# Reading a minibinder interface on BLOC-1 subunit 7

The binder covers a long, helical surface of biogenesis of lysosome-related organelles complex 1 subunit 7, from Chironomidae. Leucine, isoleucine, valine and alanine make up much of this surface, interspersed with glutamine and charged residues. The 63-residue minibinder lays two helices against it.

Target sequence: MSDNSSVTSIDDDNTENFVENPTRELLAEGFLGFFSPIVENLDSKVKQAQLVQLNINAQLDIISAVIKDQINRQNKLDSSKLDNALRTLNIIKSKVTVVTNVLQTAQDRLQLLNQKVEASKQAQQRNNE

Starting binder: MPTLSDLLEALIELVEAEEEWVDSIDSGDASDEEEERLFQKFMRAADTFKRFLIEIVLNVRNS

Modelled complex:
């Protein structure tokens, strides 16, 4: 008897599980194999992006301090350009905050999806005992 | 040597590259290849910004 028998009822072969619909079990297995590496790759990229965000936020404070120090030390003739740079930095900081929130939401969703994938893998392994 | 203007342009480009990459994963319209290209563009912009910042900070200290 082959692994993919033509039986129309519940598969009574080597994947003996409680599922009444063998097509659903095959789709779940394909889903796990397809999504697990995608989720892991995207999770890694989101984590790298969050590290960049942390560095940007720390460096914005440094840049602001450098601009203010230049105003205090140097020629006040360019103070309007330095003020415009500070305004631009505040706009950038706001944009970074928005992107940080979107990335955090994406990571929360990926973590939940990864938990569901791991739970499905363990349930499938118990059925194979 | 990068100027302060060059640094701010690099930071704008970094944030815009990050926004473009995030849009590609959030919308789902971009292919896997385009998403990867956008991510690498974002990482390179991060490296450029970091390098410019280090050079400017060192020059301020030497002035």
């Amino acid at each position: 008897m082959s692994d993919n028998s033509s039986v129309t009822s519940i598969d009574d072969d080597n994947t003996e599980n409680f599922v009444e619909n063998p097509t659903r079990e095959l789709l779940a297995e394909g889903f796990l194999g397809f999504f697990s590496p995608i989720v892991e790759n995207l999770d890694s990229k989101v984590k790298q992006a969050q590290l960049v965000q942390l560095n940007i936020n720390a460096q914005l404070d440094i840049i602001s301090a450098v601009i203010k120090d230049q105003i205090n030390r140097q020629n006040k003739l360019d103070s309007s350009k330095l003020d415009n740079a500070l305004r631009t930095l505040n706009i950038i900081k706001s944009k970074v905050t928005v992107v940080t929130n979107v990335l955090q939401t994406a990571q929360d969703r990926l973590q939940l999806l990864n938990q569901k994938v791991e739970a499905s893998k363990q349930a499938q392994q118990r059925n194979n005992e | 040597m990068p100027t302060l203007s060059d640094l701010l342009e690099a930071l704008i480009e970094l944030v815009e590259a990050e926004e473009e990459w995030v849009d590609s994963i959030d919308s789902g319209d971009a292919s896997d290849e385009e998403e990867e290209r956008l991510f690498q563009k974002f990482m390179r912009a991060a490296d450029t910004f970091k390098r410019f910042l280090i050079e400017i900070v060192l020059n301020v200290r030497n002035s």

All structures and binding effects here come from computation, not laboratory measurement. Each step mutates the reference, meaning the best design so far. Mutations come in pairs, so explanations are inferences and credit is usually shared.

## 1. E16D/D26V

Neither Glu16 nor Asp26, both on the binder's first helix, has a steady target contact. When you put E16D/D26V into the binder, predicted affinity rises, and this variant becomes the reference.

Asp16 forms a salt bridge with target Lys95, while Val26 packs against target Ala106 and hydrogen-bonds through the backbone to Arg109. Binder Val15 also reaches target Val96, and binder Ile25 meets Ala106. Charge pairing and added nonpolar contact could both help.

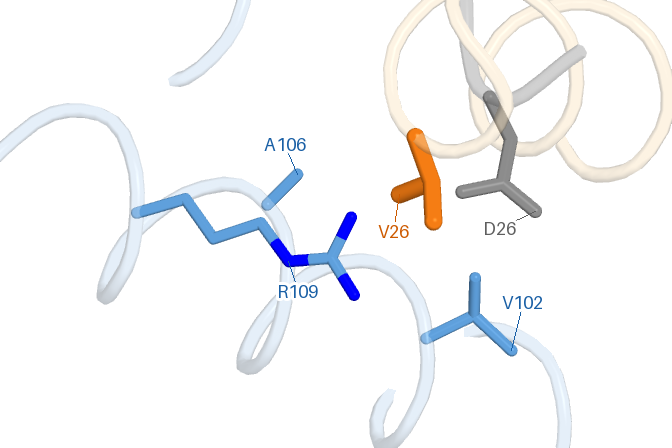
D26V near target Val102, Ala106 and Arg109, with the old side chain gray, the new one orange and target residues blue. In every panel, a dashed line is a polar contact in that particular model; a bond that most other predictions lack is treated as absent in the text.

## 2. E18Q/F39I

Binder Glu18 hydrogen-bonds to target Gln53 and touches Val99; Phe39, on the second helix, rests against target Lys45 and Gln48. With E18Q/F39I, what follows for predicted binding is severe impairment.

No reliable pose emerges, so new contacts cannot be read. Isoleucine may be a poor substitute for the broad aromatic ring.

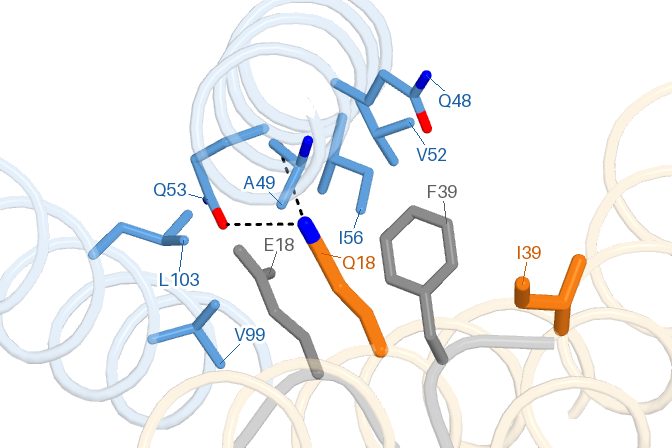
E18Q/F39I with target Gln48, Gln53 and Val99.

## 3. E35R/F39M

Binder Glu35 forms a salt bridge with target Lys45, the lysine that Phe39 lies against. Calculations indicate that E35R/F39M strongly disfavors complex formation.

The binder cannot be placed confidently. Arginine would bring positive charge beside the lysine, and flexible methionine lacks a flat ring, so either could be responsible.

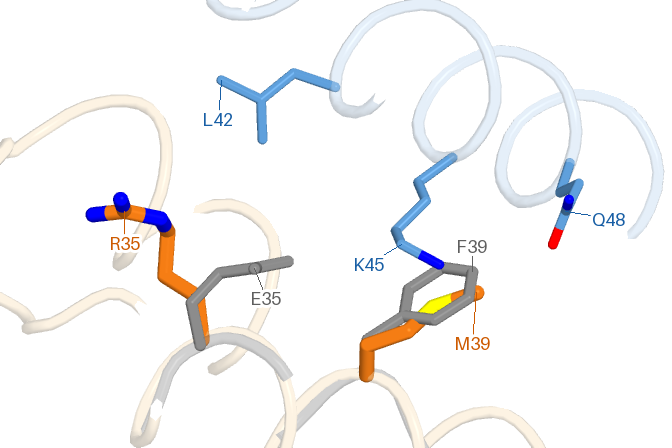
E35R/F39M with target Leu42, Lys45 and Gln48.

## 4. I25L/E35D

Binder Ile25 touches target Ala106, and Glu35 both packs and pairs with target Lys45. Against the reference, the I25L/E35D variant's predicted binding is judged worse.

Leu25 meets target Leu42 instead. Asp35 keeps the salt bridge but loses the packing, suggesting that side-chain length matters as well as charge.

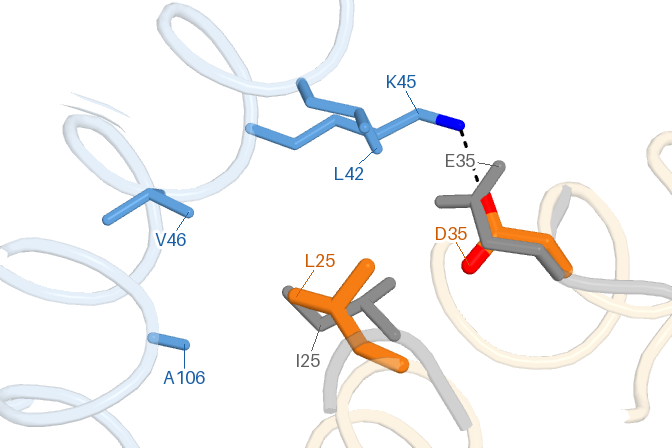
I25L/E35D with target Leu42, Lys45 and Ala106.

## 5. I25L/E35P

The same binder residues change: Ile25, against target Ala106, and Glu35, against Lys45. Relative to the reference, I25L/E35P greatly weakens the modelled association.

Leu25 again meets target Leu42, but Pro35 has no steady partner. Only position 35 differs from step 4, so proline appears costlier than aspartate, probably because it removes the charge and strains the helix.

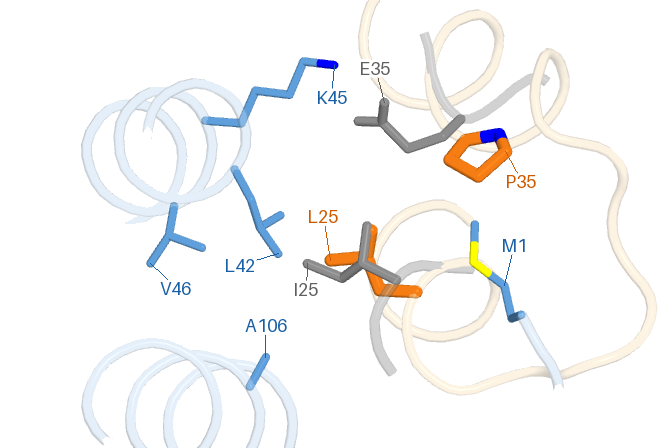
I25L/E35P with target Leu42, Lys45 and Ala106.

## 6. I12L/F39L

Binder Ile12 sits against target Ile92, and Phe39 against Lys45 and Gln48. The computed interaction between the target and the I12L/F39L variant suffers badly.

Leu12 keeps Ile92 and adds Lys95, whereas Leu39 loses steady contact. Binder Leu11 and Leu14 both leave target Ile56, and Leu14 also leaves Val52. Losing the ring may unsettle packing well beyond its own site.

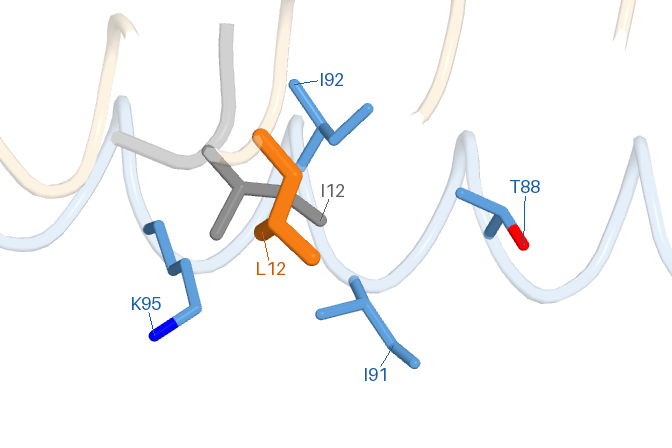
I12L with target Thr88, Ile92 and Lys95.

## 7. L14I/F39Q

Binder Leu14 covers target Val52 and Ile56, while Phe39 leans on Lys45 and Gln48. When you introduce L14I/F39Q, predicted affinity falls sharply.

No trustworthy pose results. Isoleucine branches closer to the backbone than leucine and may fit poorly, while glutamine gives up the aromatic surface.

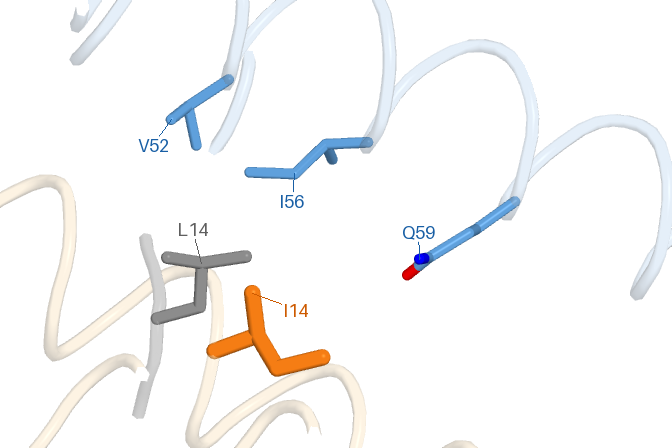
L14I with target Val52, Ile56 and Gln59.

## 8. E18T/L53E

Binder Glu18 hydrogen-bonds to target Gln53 and touches Val99; binder Leu53 packs against target Gln59. The binder is changed by E18T/L53E, and predicted binding is impaired.

Thr18 keeps Val99 but loses Gln53. Glu53 gains hydrogen bonds to target Asn55 and Gln59, yet several first-helix contacts gained in step 1 disappear. The new bonds apparently do not repay these losses.

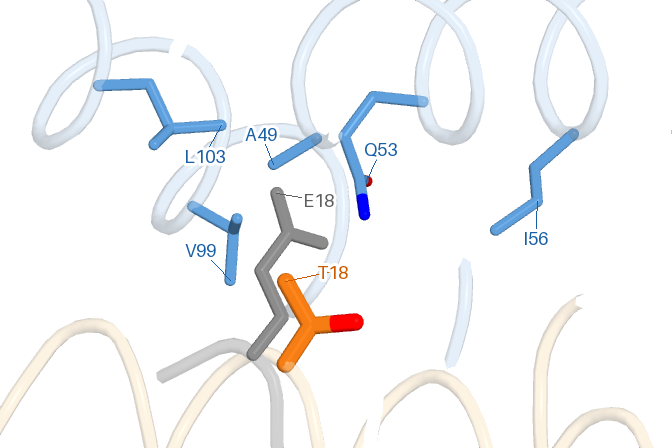
E18T with target Gln53, Ile56 and Val99.

## 9. D23Y/I25E

Binder Asp23 only grazes target Val102, and Ile25 touches Ala106. Calculations indicate that D23Y/I25E disfavors complex formation.

Tyr23 now packs against Val102, and Glu25 turns to target Leu42. Placing a carboxylate by a nonpolar side chain may cost more than the tyrosine gains.

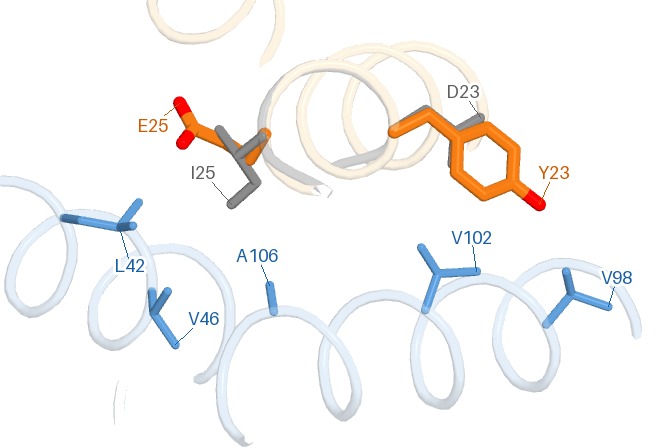
D23Y/I25E with target Leu42, Val102 and Ala106.

## 10. L8N/S63W

Binder Leu8 nestles against target Ala85 and Thr88, while Ser63, at the binder's tail, just brushes target Arg73. The L8N/S63W variant's predicted binding is judged far worse than the reference's.

Its placement is uncertain. Polar asparagine probably suits this largely nonpolar patch poorly, although the bulky tryptophan could also interfere.

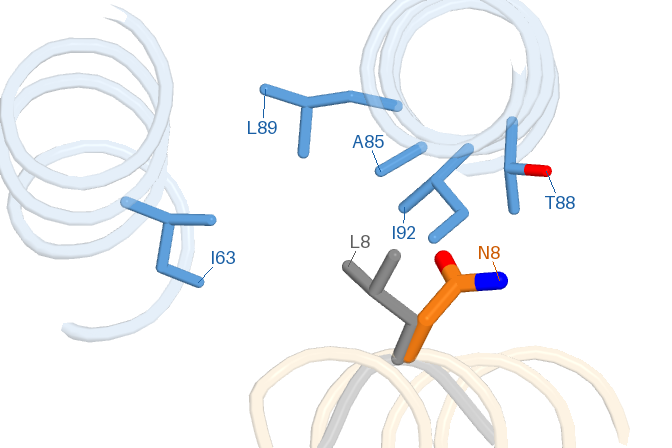
L8N, overlaid on the earlier design's pose, with target Ala85, Thr88 and Leu89.

## 11. I25P/F42W

Binder Ile25 contacts target Ala106, and binder Phe42 covers target Ala49 and Val52. Relative to the reference, I25P/F42W greatly weakens the predicted association.

There is no dependable pose to inspect. Proline could disrupt the first helix, and tryptophan could crowd the site that phenylalanine fills.

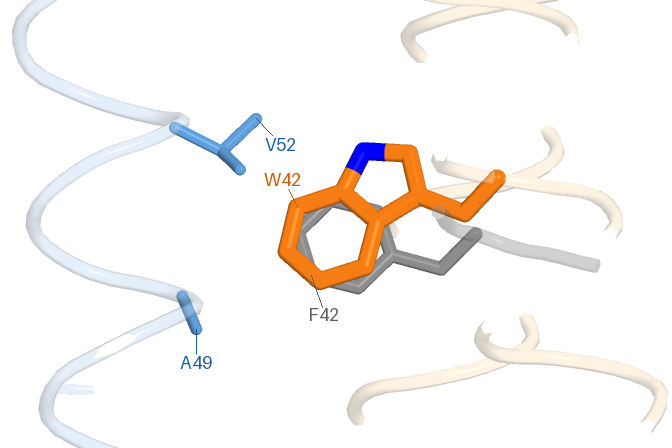
F42W with target Ala49 and Val52.

## 12. L14E/E35S

Binder Leu14 lies against target Val52 and Ile56, and Glu35 pairs with Lys45. With L14E/E35S, the modelled interaction suffers heavily.

Glu14 retains only Ile56, and Ser35 makes no lasting contact. The variant puts charge on a hydrophobic patch while removing it from beside a lysine, both plausible penalties.

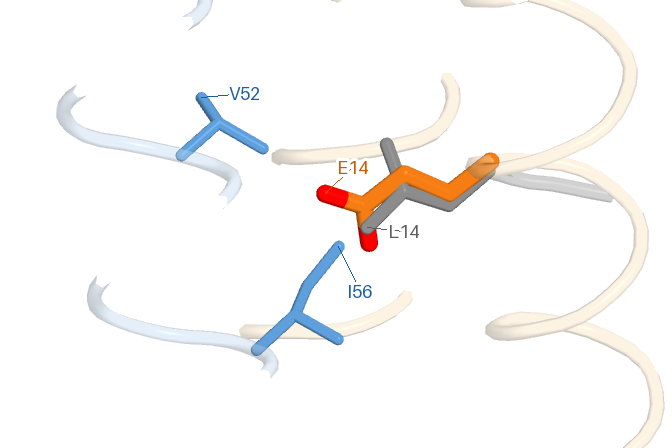
L14E with target Val52 and Ile56.

## 13. L4V/E18N

Binder Leu4 touches target Ile67; Glu18 hydrogen-bonds to target Gln53 and packs against it and Val99. When you put L4V/E18N into the binder, predicted affinity rises, making this the new reference.

Val4 touches both Ile67 and target Gln70. Asn18 keeps the Gln53 hydrogen bond with a shorter, neutral side chain, which may suit the nonpolar surroundings. Binder Glu19 gains a salt bridge to target Lys95, and binder Trp21 and Val22 pick up Leu103 and Val99, respectively. Binder Ile25 and Val26 release target Ala106, and the Arg109 bond goes, so those contacts seem dispensable.

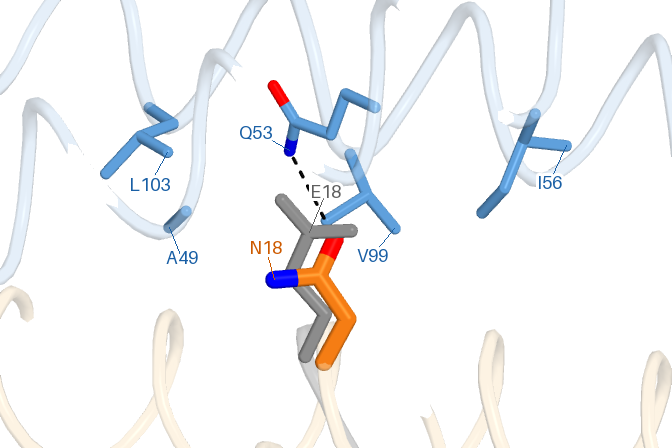
E18N with target Ala49, Gln53 and Val99.

## 14. N18Q/E19P

Binder Asn18 hydrogen-bonds to target Gln53, while Glu19 pairs with Lys95 and touches Val99. The binder is changed by N18Q/E19P, and the predicted result is impaired binding.

Both new residues touch Val99, but the hydrogen bond and salt bridge vanish. Neighboring packing by binder Val15, Trp21 and Val22 also thins, as might happen if proline distorts the helix.

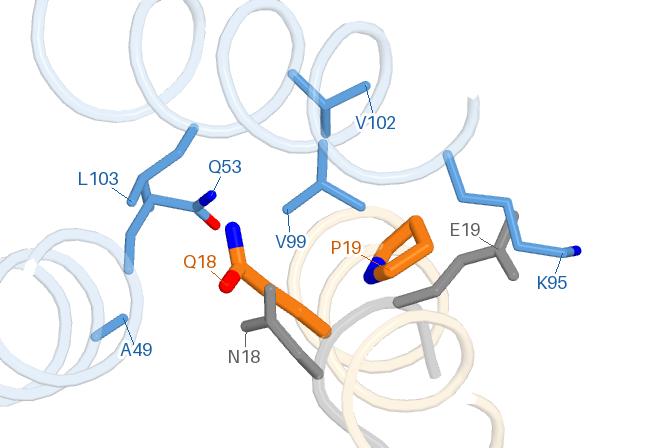
N18Q/E19P with target Gln53, Lys95 and Val99.

## 15. F39H/K50D

Binder Phe39 rests on target Lys45 and Gln48; Lys50 has no steady partner. Calculations indicate that F39H/K50D strongly disfavors complex formation.

Asp50 hydrogen-bonds to target Gln59, but His39 only skims Gln48. As in step 6, binder Leu11 and Leu14 lose their hold on the target's Val52 and Ile56 patch. A smaller, more polar ring seems unable to replace phenylalanine.

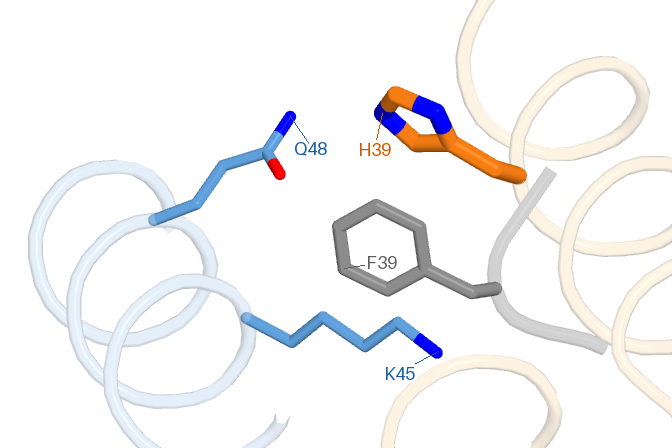
F39H with target Lys45 and Gln48.

## 16. V22N/E35N

Binder Val22 sits among target Val99, Val102 and Leu103, and Glu35 pairs with Lys45. Compared with the reference, V22N/E35N is predicted to bind worse.

Asn22 retains Val102 and Leu103 and hydrogen-bonds to the Val99 backbone. Asn35 has no steady contact, and binder Glu19 loses its bridge to target Lys95. The new bond probably cannot offset the lost charge pairs.

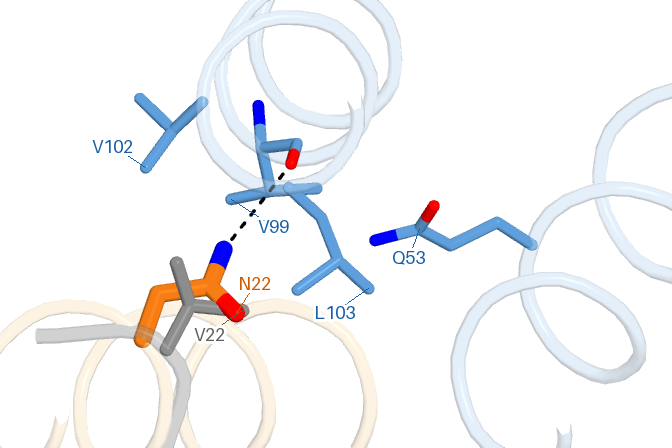
V22N with target Val99, Val102 and Leu103.

## 17. V22G/E35D

Again the mutations replace binder Val22, against target Val99, Val102 and Leu103, and Glu35, against Lys45. Relative to the reference, V22G/E35D greatly weakens the computed association.

Gly22 scarcely reaches Val102 and Leu103. Unlike in step 4, Asp35 makes no steady contact, and the bridge from binder Glu19 to target Lys95 also breaks. Glycine likely leaves a gap and loosens the helix.

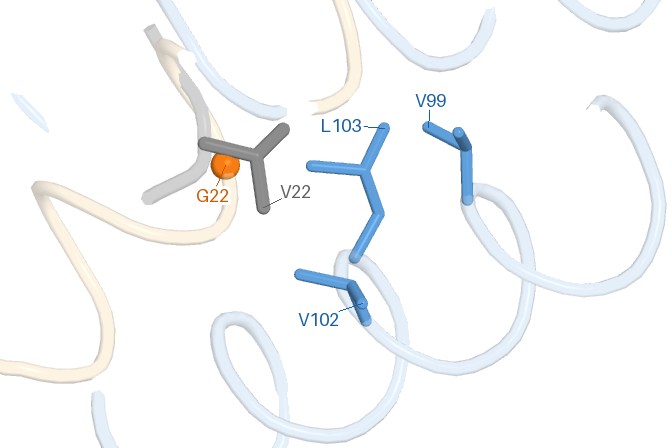
V22G with target Val99, Val102 and Leu103.

## The resulting design

The best design is that of step 13, carrying L4V/E16D/E18N/D26V. It is predicted to bind far better than the starting binder, with a confidently modelled interface.

Final binder: MPTVSDLLEALIELVDANEEWVDSIVSGDASDEEEERLFQKFMRAADTFKRFLIEIVLNVRNS

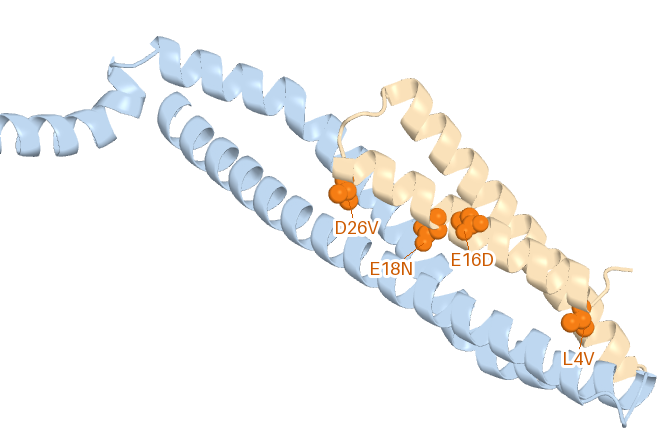
The final complex, with the target pale blue, the binder pale orange and side chains that differ from the start as orange spheres.

## What this target wants

The predictions favor a continuous hydrophobic face. Binder Val4 and Leu8 cover target Ile67 and Ala85, while Leu11, Ile12, Leu14 and Val15 cover Val52, Ile56, Ile92 and Val96. Binder Trp21 and Val22 extend this to the Val46 and Leu103 region, and binder Phe42 covers Ala49 and Val52. Phenylalanine looks especially valuable at binder position 39, against target Lys45 and Gln48: every variant replacing it fares far worse in the calculations, though each carries another mutation.

Around that face, the models favor acids beside the target's lysines: binder Asp16 and Glu19 for Lys95, and Glu35 and Glu36 for Lys45, with glutamate's reach apparently useful at 35. At binder position 18, they favor a side chain that keeps the Gln53 hydrogen bond, with asparagine in the best design.

The predictions argue against proline or glycine in the contacting helices, polar or charged replacements for packed hydrophobic residues, and new hydrogen bonds gained at the expense of existing packing or salt bridges.